Client: The target is a nuclear transport factor 2 family protein from Alphaproteobacteria: MAEEEINVEILRNAYNAWHETGGDTRVWSDVFADRLDWGSSMEAMPELVFTRQRAPKQEVIKHYEELASEWSMDFFRVNEFIARGERVIALGECSFTHRQTGRKVRGPKIDLWLFKNGKATEFMEY

The starting antibody Fv is: VH: QVQLQQSGPRLVRPSQTLSLTCAISGDSVSSETATWSWIRQSPSRGLEWLGRTDYDGEDENKYAVSVESRITVNPDTSRNQFTLQLNSVTPEDTALYYCARNGGEEGMVFALGYWGQGTLVTVSS VL: QSALTQPASVSGSPGQSITISCTGTSSNPNFGYDLHWYQQHPDKAPKVLLYEATKRPSGVSSRFSGSKSGNTASLTISGLQAEDQADYHCQSKFKNGAWVFGGGTKLTVL

Folding the sequences together gives this model.
């Protein structure tokens, strides 16, 4: 199996598990390298936007656990993967509902990934 | 002030379709914040969530795996109600059926705070 | 068959404290955020007792409290009263956006 196909399959399994569990952030623990470059540009949820930073994976997972305390996942569907070399782009749609207000944020989603030795060393949300 | 009023038959023969209606007052079936559910209760299975439709109809309805091949939940905006259809019933479908809506106070978004009065449906020949 | 396990029955005497557990099949850190407790008296529809494992709706006595740890949520009733005799149900999100109820717990006040 080509490296690109392996990396796509890692992500497909993780995204499917994430959707099926309703946002269990621990599905990412085996995907992330111990440290990774991580950032977010999700303008639909401006409180989540931050500059790319180098972080231990535990900090990345903790951030998404904290978001889950405020936002319930309605769905997260990845419809397409585009891969070349060590890079993978995941394209899809997601919907989240704010637990206190019921405000729903639904729209397209783009995630950029870089893999080294079967682990994600870069993760950028758009 | 949201109120849910159920109607429908109390006796259904095996292999027929069970149809129940939940009429809504004090809210709209198309409300952007509402999820409309059917739940049933029996001594052997307790409370069993059967399915729901979502607030604006843009998401697919969700159904319990145990009934997904036989169930349909439909909103009806013209009558401000939603319905349950359960096909090919057997005596195991005998239960007290409830309709329900999420909410009930500010900050309580997902819990089911509004319930209909319940309809006991018997499936027998 | 239920993804949520509750004891079938519990009992206590007036004035005592009792605890009812609700255990899921997977260890999900979001478990409590999607978990709700309902109280149901005979011949009545369920009513929300606690939501998101620990939060009380207005009008619910502070004698009812909730906690969560791992894949288990607990409902504690302190100062048990005769009118607390009822069925207690937990509910949580299940895979693919479905919902599920626990099997229910009958509380008897002795």
């Amino acid at each position: 199996m080509a490296e690109e196909e392996i990396n796509v399959e890692i992500l497909r399994n993780a995204y499917n598990a994430w959707h099926e569990t309703g946002g269990d952030t621990r599905v990412w623990s085996d995907v992330f390298a111990d440290r990774l470059d991580w950032g977010s540009s999700m303008e639909a949820m401006p409180e989540l936007v931050f500059t790319r930073q180098r972080a231990p994976k535990q900090e990345v997972i903790k951030h998404y656990e904290e978001l889950a305390s405020e936002w319930s996942m309605d769905f997260f569907r990845v419809n397409e993967f585009i891969a070349r070399g060590e890079r993978v782009i995941a394209l899809g749609e997601c919907s989240f509902t704010h637990r206190q207000t019921g405000r729903k944020v639904r729209g397209p989603k783009i995630d950029l990934w870089l893999f080294k030795n079967g682990k994600a060393t870069e993760f950028m949300e758009y | 002030q949201v109120q849910l009023q159920q109607s429908g038959p109390r006796l259904v023969r095996p292999s027929q379709t069970l149809s129940l209606t939940c009429a809504i007052s004090g809210d709209s079936v198309s409300s952007e914040t509402a999820t409309w559910s059917w739940i049933r209760q029996s001594p052997s299975r307790g409370l069993e969530w059967l399915g729901r439709t979502d607030y604006d109809g843009e998401d697919e309805n969700k159904y319990a795996v145990s009934v997904e091949s036989r169930i349909t939940v439909n909103p009806d905006t013209s009558r401000n109600q939603f319905t349950l259809q359960l096909n090919s019933v057997t005596p195991e479908d005998t239960a007290l059926y409830y309709c329900a809506r999420n909410g009930g106070e500010e900050g309580m978004v997902f819990a089911l705070g509004y319930w209909g009065q319940g309809t006991l449906v018997t499936v027998s020949s | 068959q239920s993804a949520l396990t509750q004891p079938a029955s519990v009992s206590g005497s007036p004035g005592q404290s009792i605890t009812i557990s609700c255990t899921g099949t997977s260890s999900n850190p979001n478990f409590g955020y999607d978990l709700h407790w309902y109280q149901q008296h005979p011949d009545k529809a369920p009513k929300v007792l606690l939501y998101e494992a620990t939060k009380r709706p207005s009008g619910v006595s502070s004698r009812f409290s909730g906690s969560k740890s791992g894949n288990t949520a607990s409902l504690t009733i302190s100062g048990l009263q005769a009118e607390d005799q009822a069925d207690y149900h937990c509910q949580s999100k299940f895979k693919n956006g479905a919902w599920v109820f626990g099997g229910g717990t009958k509380l008897t006040v002795l």

Consultant: All the structures and binding effects we discuss are computed predictions rather than measurements.

Client: Numbering sequentially along the antibody's heavy chain (HC) and light chain (LC), the first round is LC Asp34Leu. What happens?

Consultant: LC Asp34 forms a salt bridge with target Arg99. With leucine, predicted binding is far weaker, so the starting design remains our template, the best so far. The variant has no reliable docked position, probably because leucine cannot balance the arginine's charge.

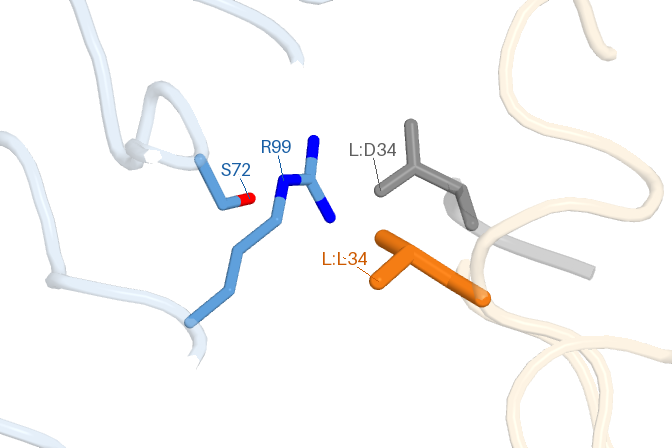
LC Asp34Leu is shown with the old side chain gray, the new one orange, and target Ser72 and Arg99 blue. Here and below, any dashes link polar atoms that lie close in one sampled model; the text goes by what most predictions agree on, which may be fewer bonds.

Client: What about LC Glu52Ile?

Consultant: The glutamate only grazes target Arg99. The mutation probably reduces predicted binding and is set aside. Isoleucine brushes target Arg99 and Gln100, while hydrogen bonds from LC Ser27 to target Arg26 and from LC Asn30 to target Gly23 are lost. Any cost may therefore be indirect.

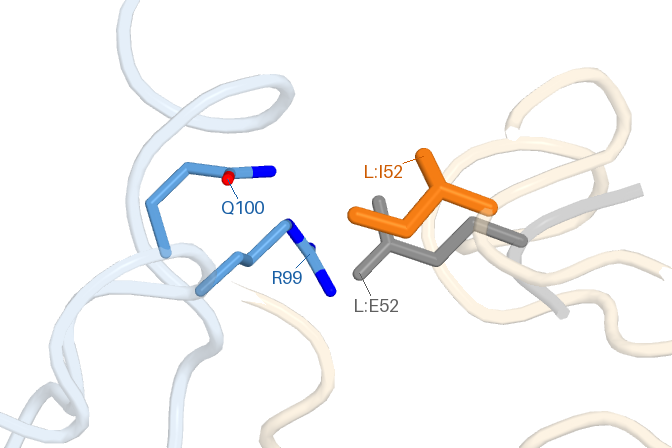
LC Glu52Ile is shown beside target Arg99 and Gln100.

Client: How does HC Asp59Trp + LC Tyr33Lys fare?

Consultant: HC Asp59 has no lasting contact. LC Tyr33 rests against target Ala68, Ser69 and Arg99, with a backbone hydrogen bond to that arginine. The pair is predicted to boost binding and becomes the template.

HC Trp59 also lacks a steady partner, and LC Lys33 keeps the packing on target Ser69 and Arg99. The antibody shifts: HC Asp54 replaces HC Glu58 in bridging to target Arg106, and HC Asp56 settles against target Lys104 and Arg106, while some CDR-L1 contacts go. The new seating may explain the gain, but neither mutation can be credited alone.

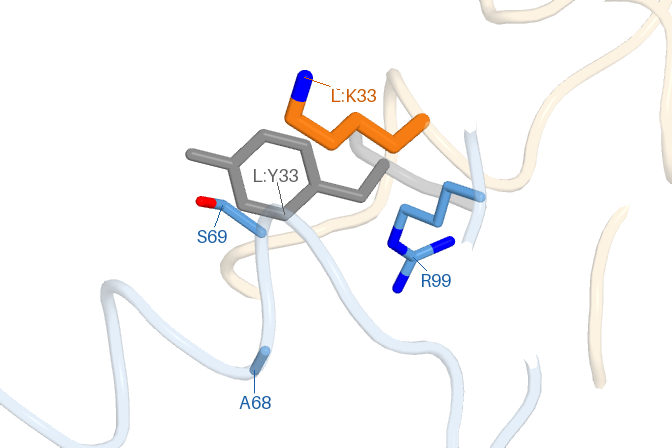
LC Tyr33Lys is shown with target Ala68, Ser69 and Arg99.

Client: And HC Phe110Pro?

Consultant: This CDR-H3 ring lies against target Ser72, Thr97 and Arg99. Proline scores far below the template and is dropped. No convincing complex emerges; proline likely removes much of the packing surface and constrains the loop's backbone.

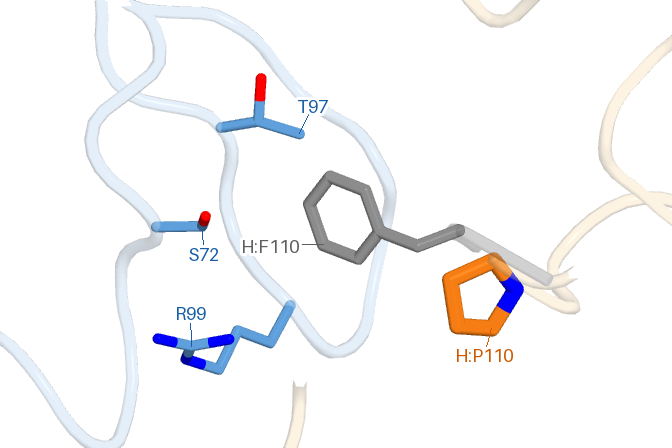
HC Phe110Pro is overlaid on the template's pose near target Ser72, Thr97 and Arg99.

Client: What does HC Asp54Phe do?

Consultant: This CDR-H2 aspartate pairs with target Arg106. Predicted binding is essentially unchanged, so the template stays. Phenylalanine leans on target Asp74 and Lys104, while HC Asp56 and Glu60 form salt bridges to target Arg106. Those neighbours may make up for the missing charge.

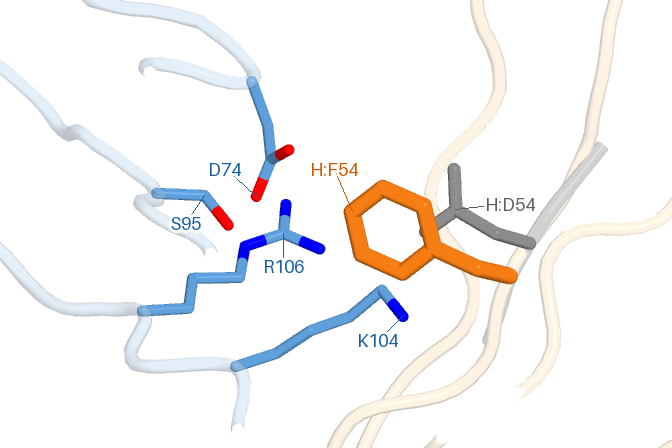
HC Asp54Phe is shown among target Asp74, Ser95, Lys104 and Arg106.

Client: Next is LC Ser27Glu + LC Asp34Tyr.

Consultant: The serine hydrogen-bonds to target Arg26, and the aspartate pairs with target Arg99. Together the mutations are predicted to diminish binding sharply, and neither is kept. The antibody cannot be placed with confidence. Losing the salt bridge is a plausible cause, as with leucine, though LC Glu27 may contribute.

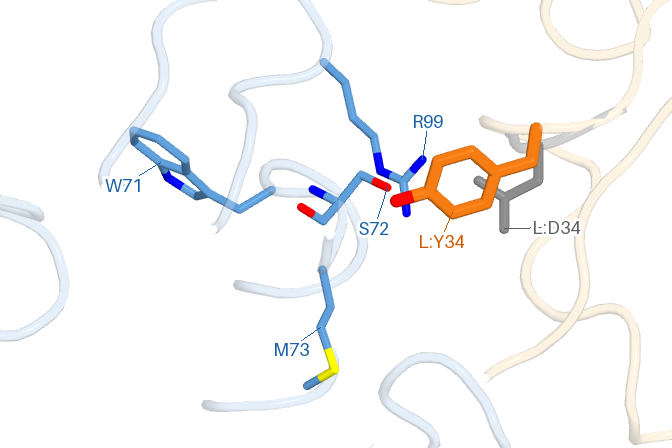
LC Asp34Tyr is overlaid on the template's pose beside target Trp71, Ser72, Met73 and Arg99.

Client: What comes of HC Glu60Arg + LC Glu52Asp?

Consultant: HC Glu60 lies against target Phe75 and Arg106 and forms a salt bridge with Arg77; LC Glu52 skims target Arg99. Predicted binding is weaker, and the template stands.

HC Arg60 retains the packing but gives up the bridge and brings positive charge near target Arg106, which trades HC Asp54 for HC Glu58 as its partner. LC Asp52 makes no stable contact. Repulsion is a likely explanation, although this round does not separate the mutations.

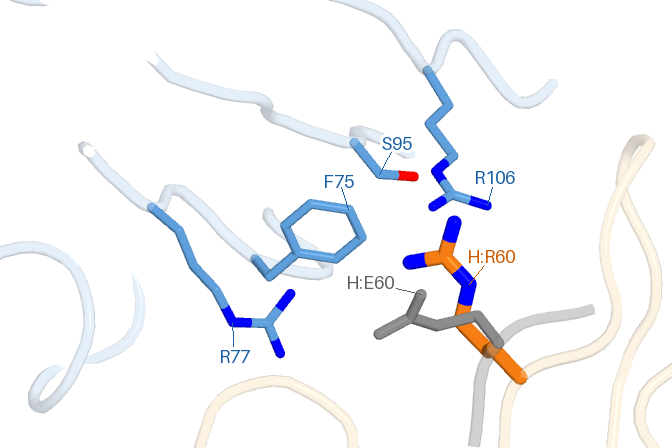
HC Glu60Arg is shown with target Phe75, Arg77, Ser95 and Arg106.

Client: And HC Asp56Leu?

Consultant: The aspartate sits against target Lys104 and Arg106 without a salt bridge to either. Predicted binding is stronger with leucine, which joins the template. It touches the same residues, and may better suit the hydrocarbon stems of those long side chains. Elsewhere, LC Lys93 comes near the like charge of target Arg99.

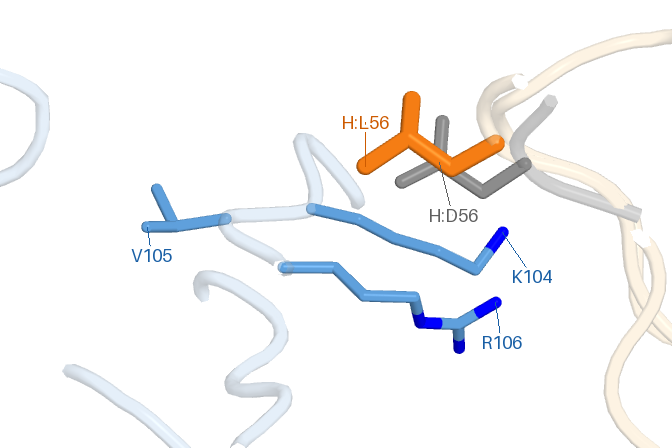
HC Asp56Leu is shown beside target Lys104, Val105 and Arg106.

Client: How about HC Phe110Tyr?

Consultant: The phenylalanine still rests on target Ser72, Thr97 and Arg99. Adding a hydroxyl greatly reduces predicted binding, so phenylalanine stays. Tyrosine keeps that packing and even hydrogen-bonds to the backbone of target Thr97, so the contacts don't explain the result. Burying a polar group may cost more than the bond repays.

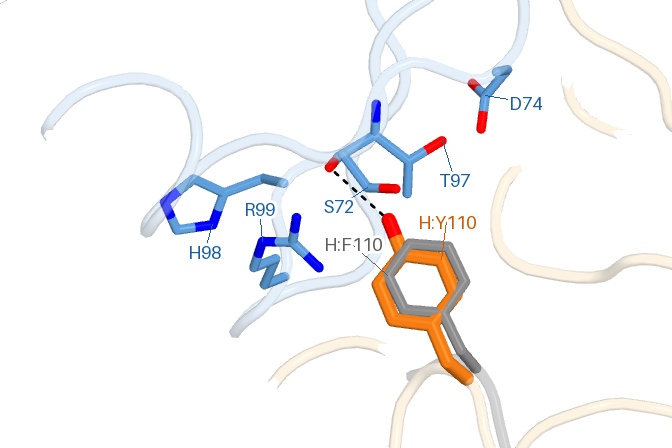
HC Phe110Tyr is shown with target Ser72, Thr97, His98 and Arg99.

Client: What happens with HC Phe110Gln + LC Lys33Trp?

Consultant: The ring has those same partners, and the lysine lies against target Ser69 and Arg99. This pair scores far below the template and is discarded. Glutamine exchanges the ring's packing for a hydrogen bond to target Ser72. Tryptophan touches target Ser69 and makes a backbone hydrogen bond to Arg99, while other LC contacts disappear. Polarity at HC 110 may again be costly, but tryptophan could share the blame.

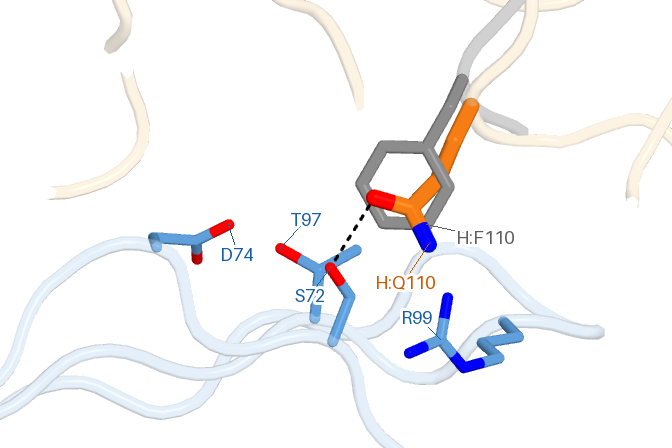
HC Phe110Gln is shown near target Ser72, Asp74, Thr97 and Arg99.

Client: And LC Lys93Ser + LC Gly97Tyr?

Consultant: Both sit in CDR-L3. The lysine hydrogen-bonds to target Ser72 and the backbones of Gly22 and Met73; the glycine just reaches target His19 and Asp74. Predicted binding is much weaker, leaving the template as it is. No dependable binding arrangement appears. Lost hydrogen bonds, crowding by tyrosine, or both could be responsible.

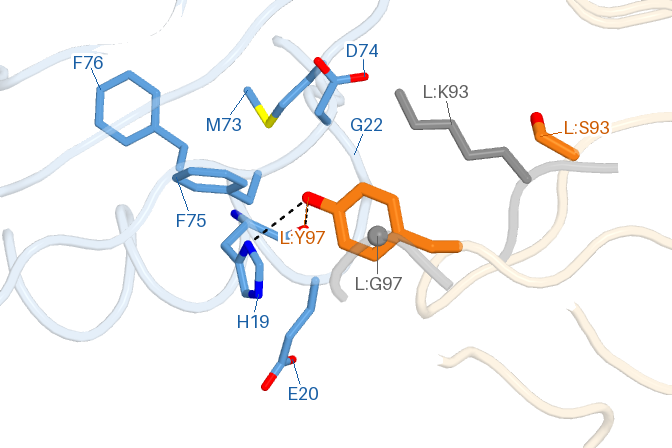
LC Lys93Ser + LC Gly97Tyr is shown with target residues including His19, Gly22, Met73 and Asp74.

Client: What about LC Gly97Asn?

Consultant: Glycine, having no side chain, offers little to target His19 and Asp74. Predicted binding is improved, and this variant becomes the template. Asparagine hydrogen-bonds to both the backbone and side chain of target His19 and nestles against Met73 and Asp74. A compact amide seems to fit this polar spot. LC Lys93 also no longer sits close to target Arg99, which may help.

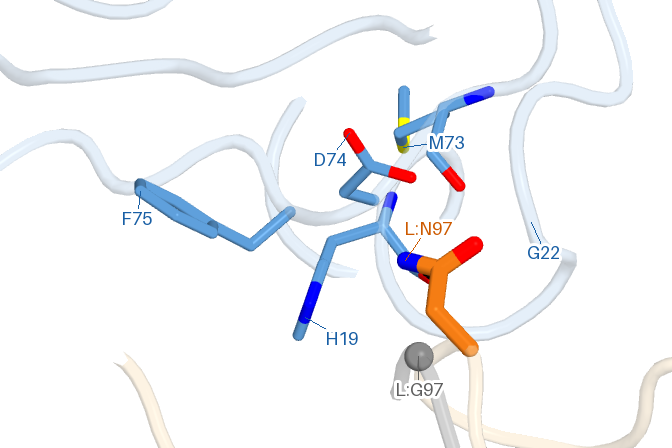
LC Gly97Asn is shown among target His19, Gly22, Met73, Asp74 and Phe75.

Client: How does HC Tyr55Asn + HC Glu60Gly compare?

Consultant: The tyrosine lightly contacts target Lys104 and Arg106; the glutamate bridges to target Arg77 and rests on Phe75 and Arg106. The pair is predicted to diminish binding and is not adopted. Asparagine grazes target Lys104, glycine holds no contact, and HC Asp54 loses its bridge to target Arg106. New packing by HC Leu56 and Trp59 apparently fails to offset the lost salt bridges, though each mutation's share is unknown.

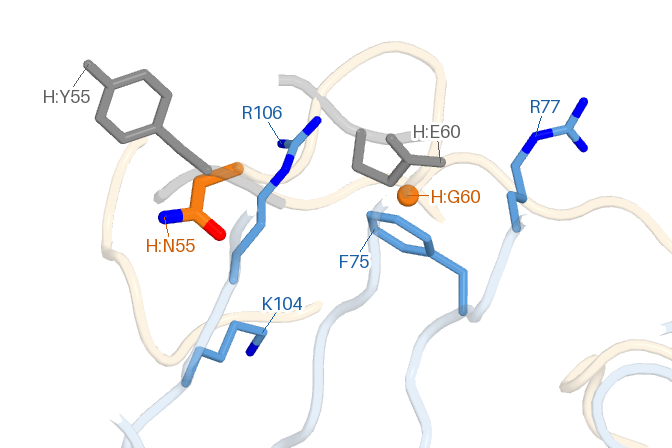
HC Tyr55Asn + HC Glu60Gly is shown with target Phe75, Arg77, Lys104 and Arg106.

Client: And HC Ser30Thr + HC Phe110Leu?

Consultant: The serine, in CDR-H1, has no regular partner, while the ring covers target Ser72, Thr97 and Arg99. The variant scores about level with the template, which is retained. Threonine likewise makes no steady contact, and leucine touches the ring's partners only lightly. New contacts, including HC Thr33 against target Gly102 and a backbone hydrogen bond from HC Ala34 to target Lys104, may compensate. At least in this pairing, an aromatic ring seems dispensable.

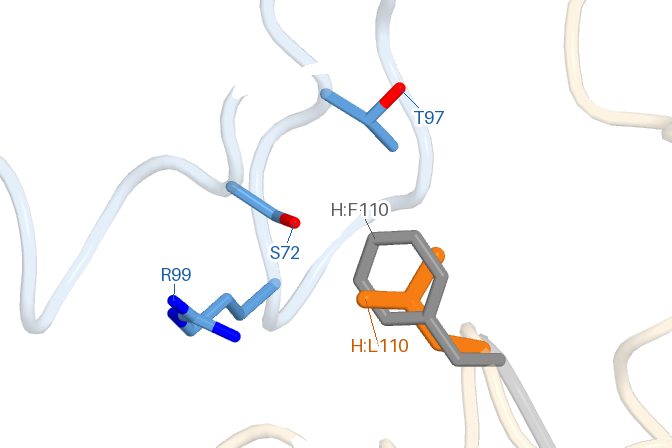
HC Phe110Leu is shown beside target Ser72, Thr97 and Arg99.

Client: Which design is best overall?

Consultant: The one carrying HC Asp56Leu + HC Asp59Trp + LC Tyr33Lys + LC Gly97Asn. Its predicted binding is far stronger than the starting design's, and its interface is modelled with confidence.

Its sequence is: VH: QVQLQQSGPRLVRPSQTLSLTCAISGDSVSSETATWSWIRQSPSRGLEWLGRTDYLGEWENKYAVSVESRITVNPDTSRNQFTLQLNSVTPEDTALYYCARNGGEEGMVFALGYWGQGTLVTVSS VL: QSALTQPASVSGSPGQSITISCTGTSSNPNFGKDLHWYQQHPDKAPKVLLYEATKRPSGVSSRFSGSKSGNTASLTISGLQAEDQADYHCQSKFKNNAWVFGGGTKLTVL

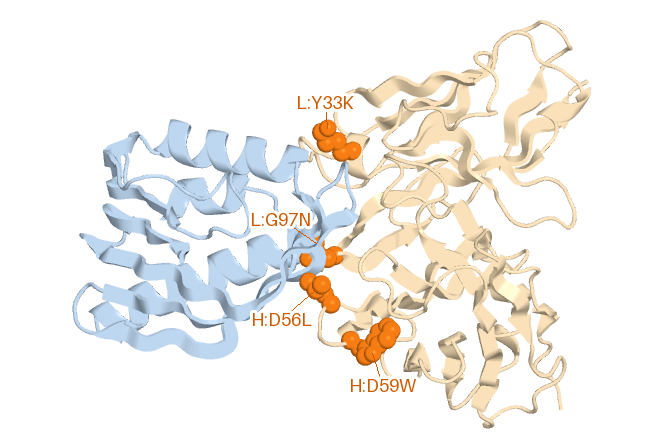
The whole final complex is shown with the target pale blue, the antibody pale orange, and side chains that differ from the start as orange spheres.

Client: So what does this target want from a binder?

Consultant: Around target Arg99, the predictions favor aspartate at LC 34 for the salt bridge and a sizeable nonpolar side chain at HC 110, either phenylalanine or possibly leucine.

Along target Arg77, Lys104 and Arg106, they favor a mix of charge and packing: leucine at HC 56 and, judging from paired mutations, glutamate at HC 60. HC 54 accepts aspartate or phenylalanine.

Near target His19 and Met73, they favor hydrogen bonding from asparagine at LC 97 and probably lysine at LC 93. HC Trp59 and LC Lys33 are supported only as a pair.

They argue against removing the negative charge at LC 34 or HC 60, and against proline or polar groups at HC 110, even when a new hydrogen bond forms.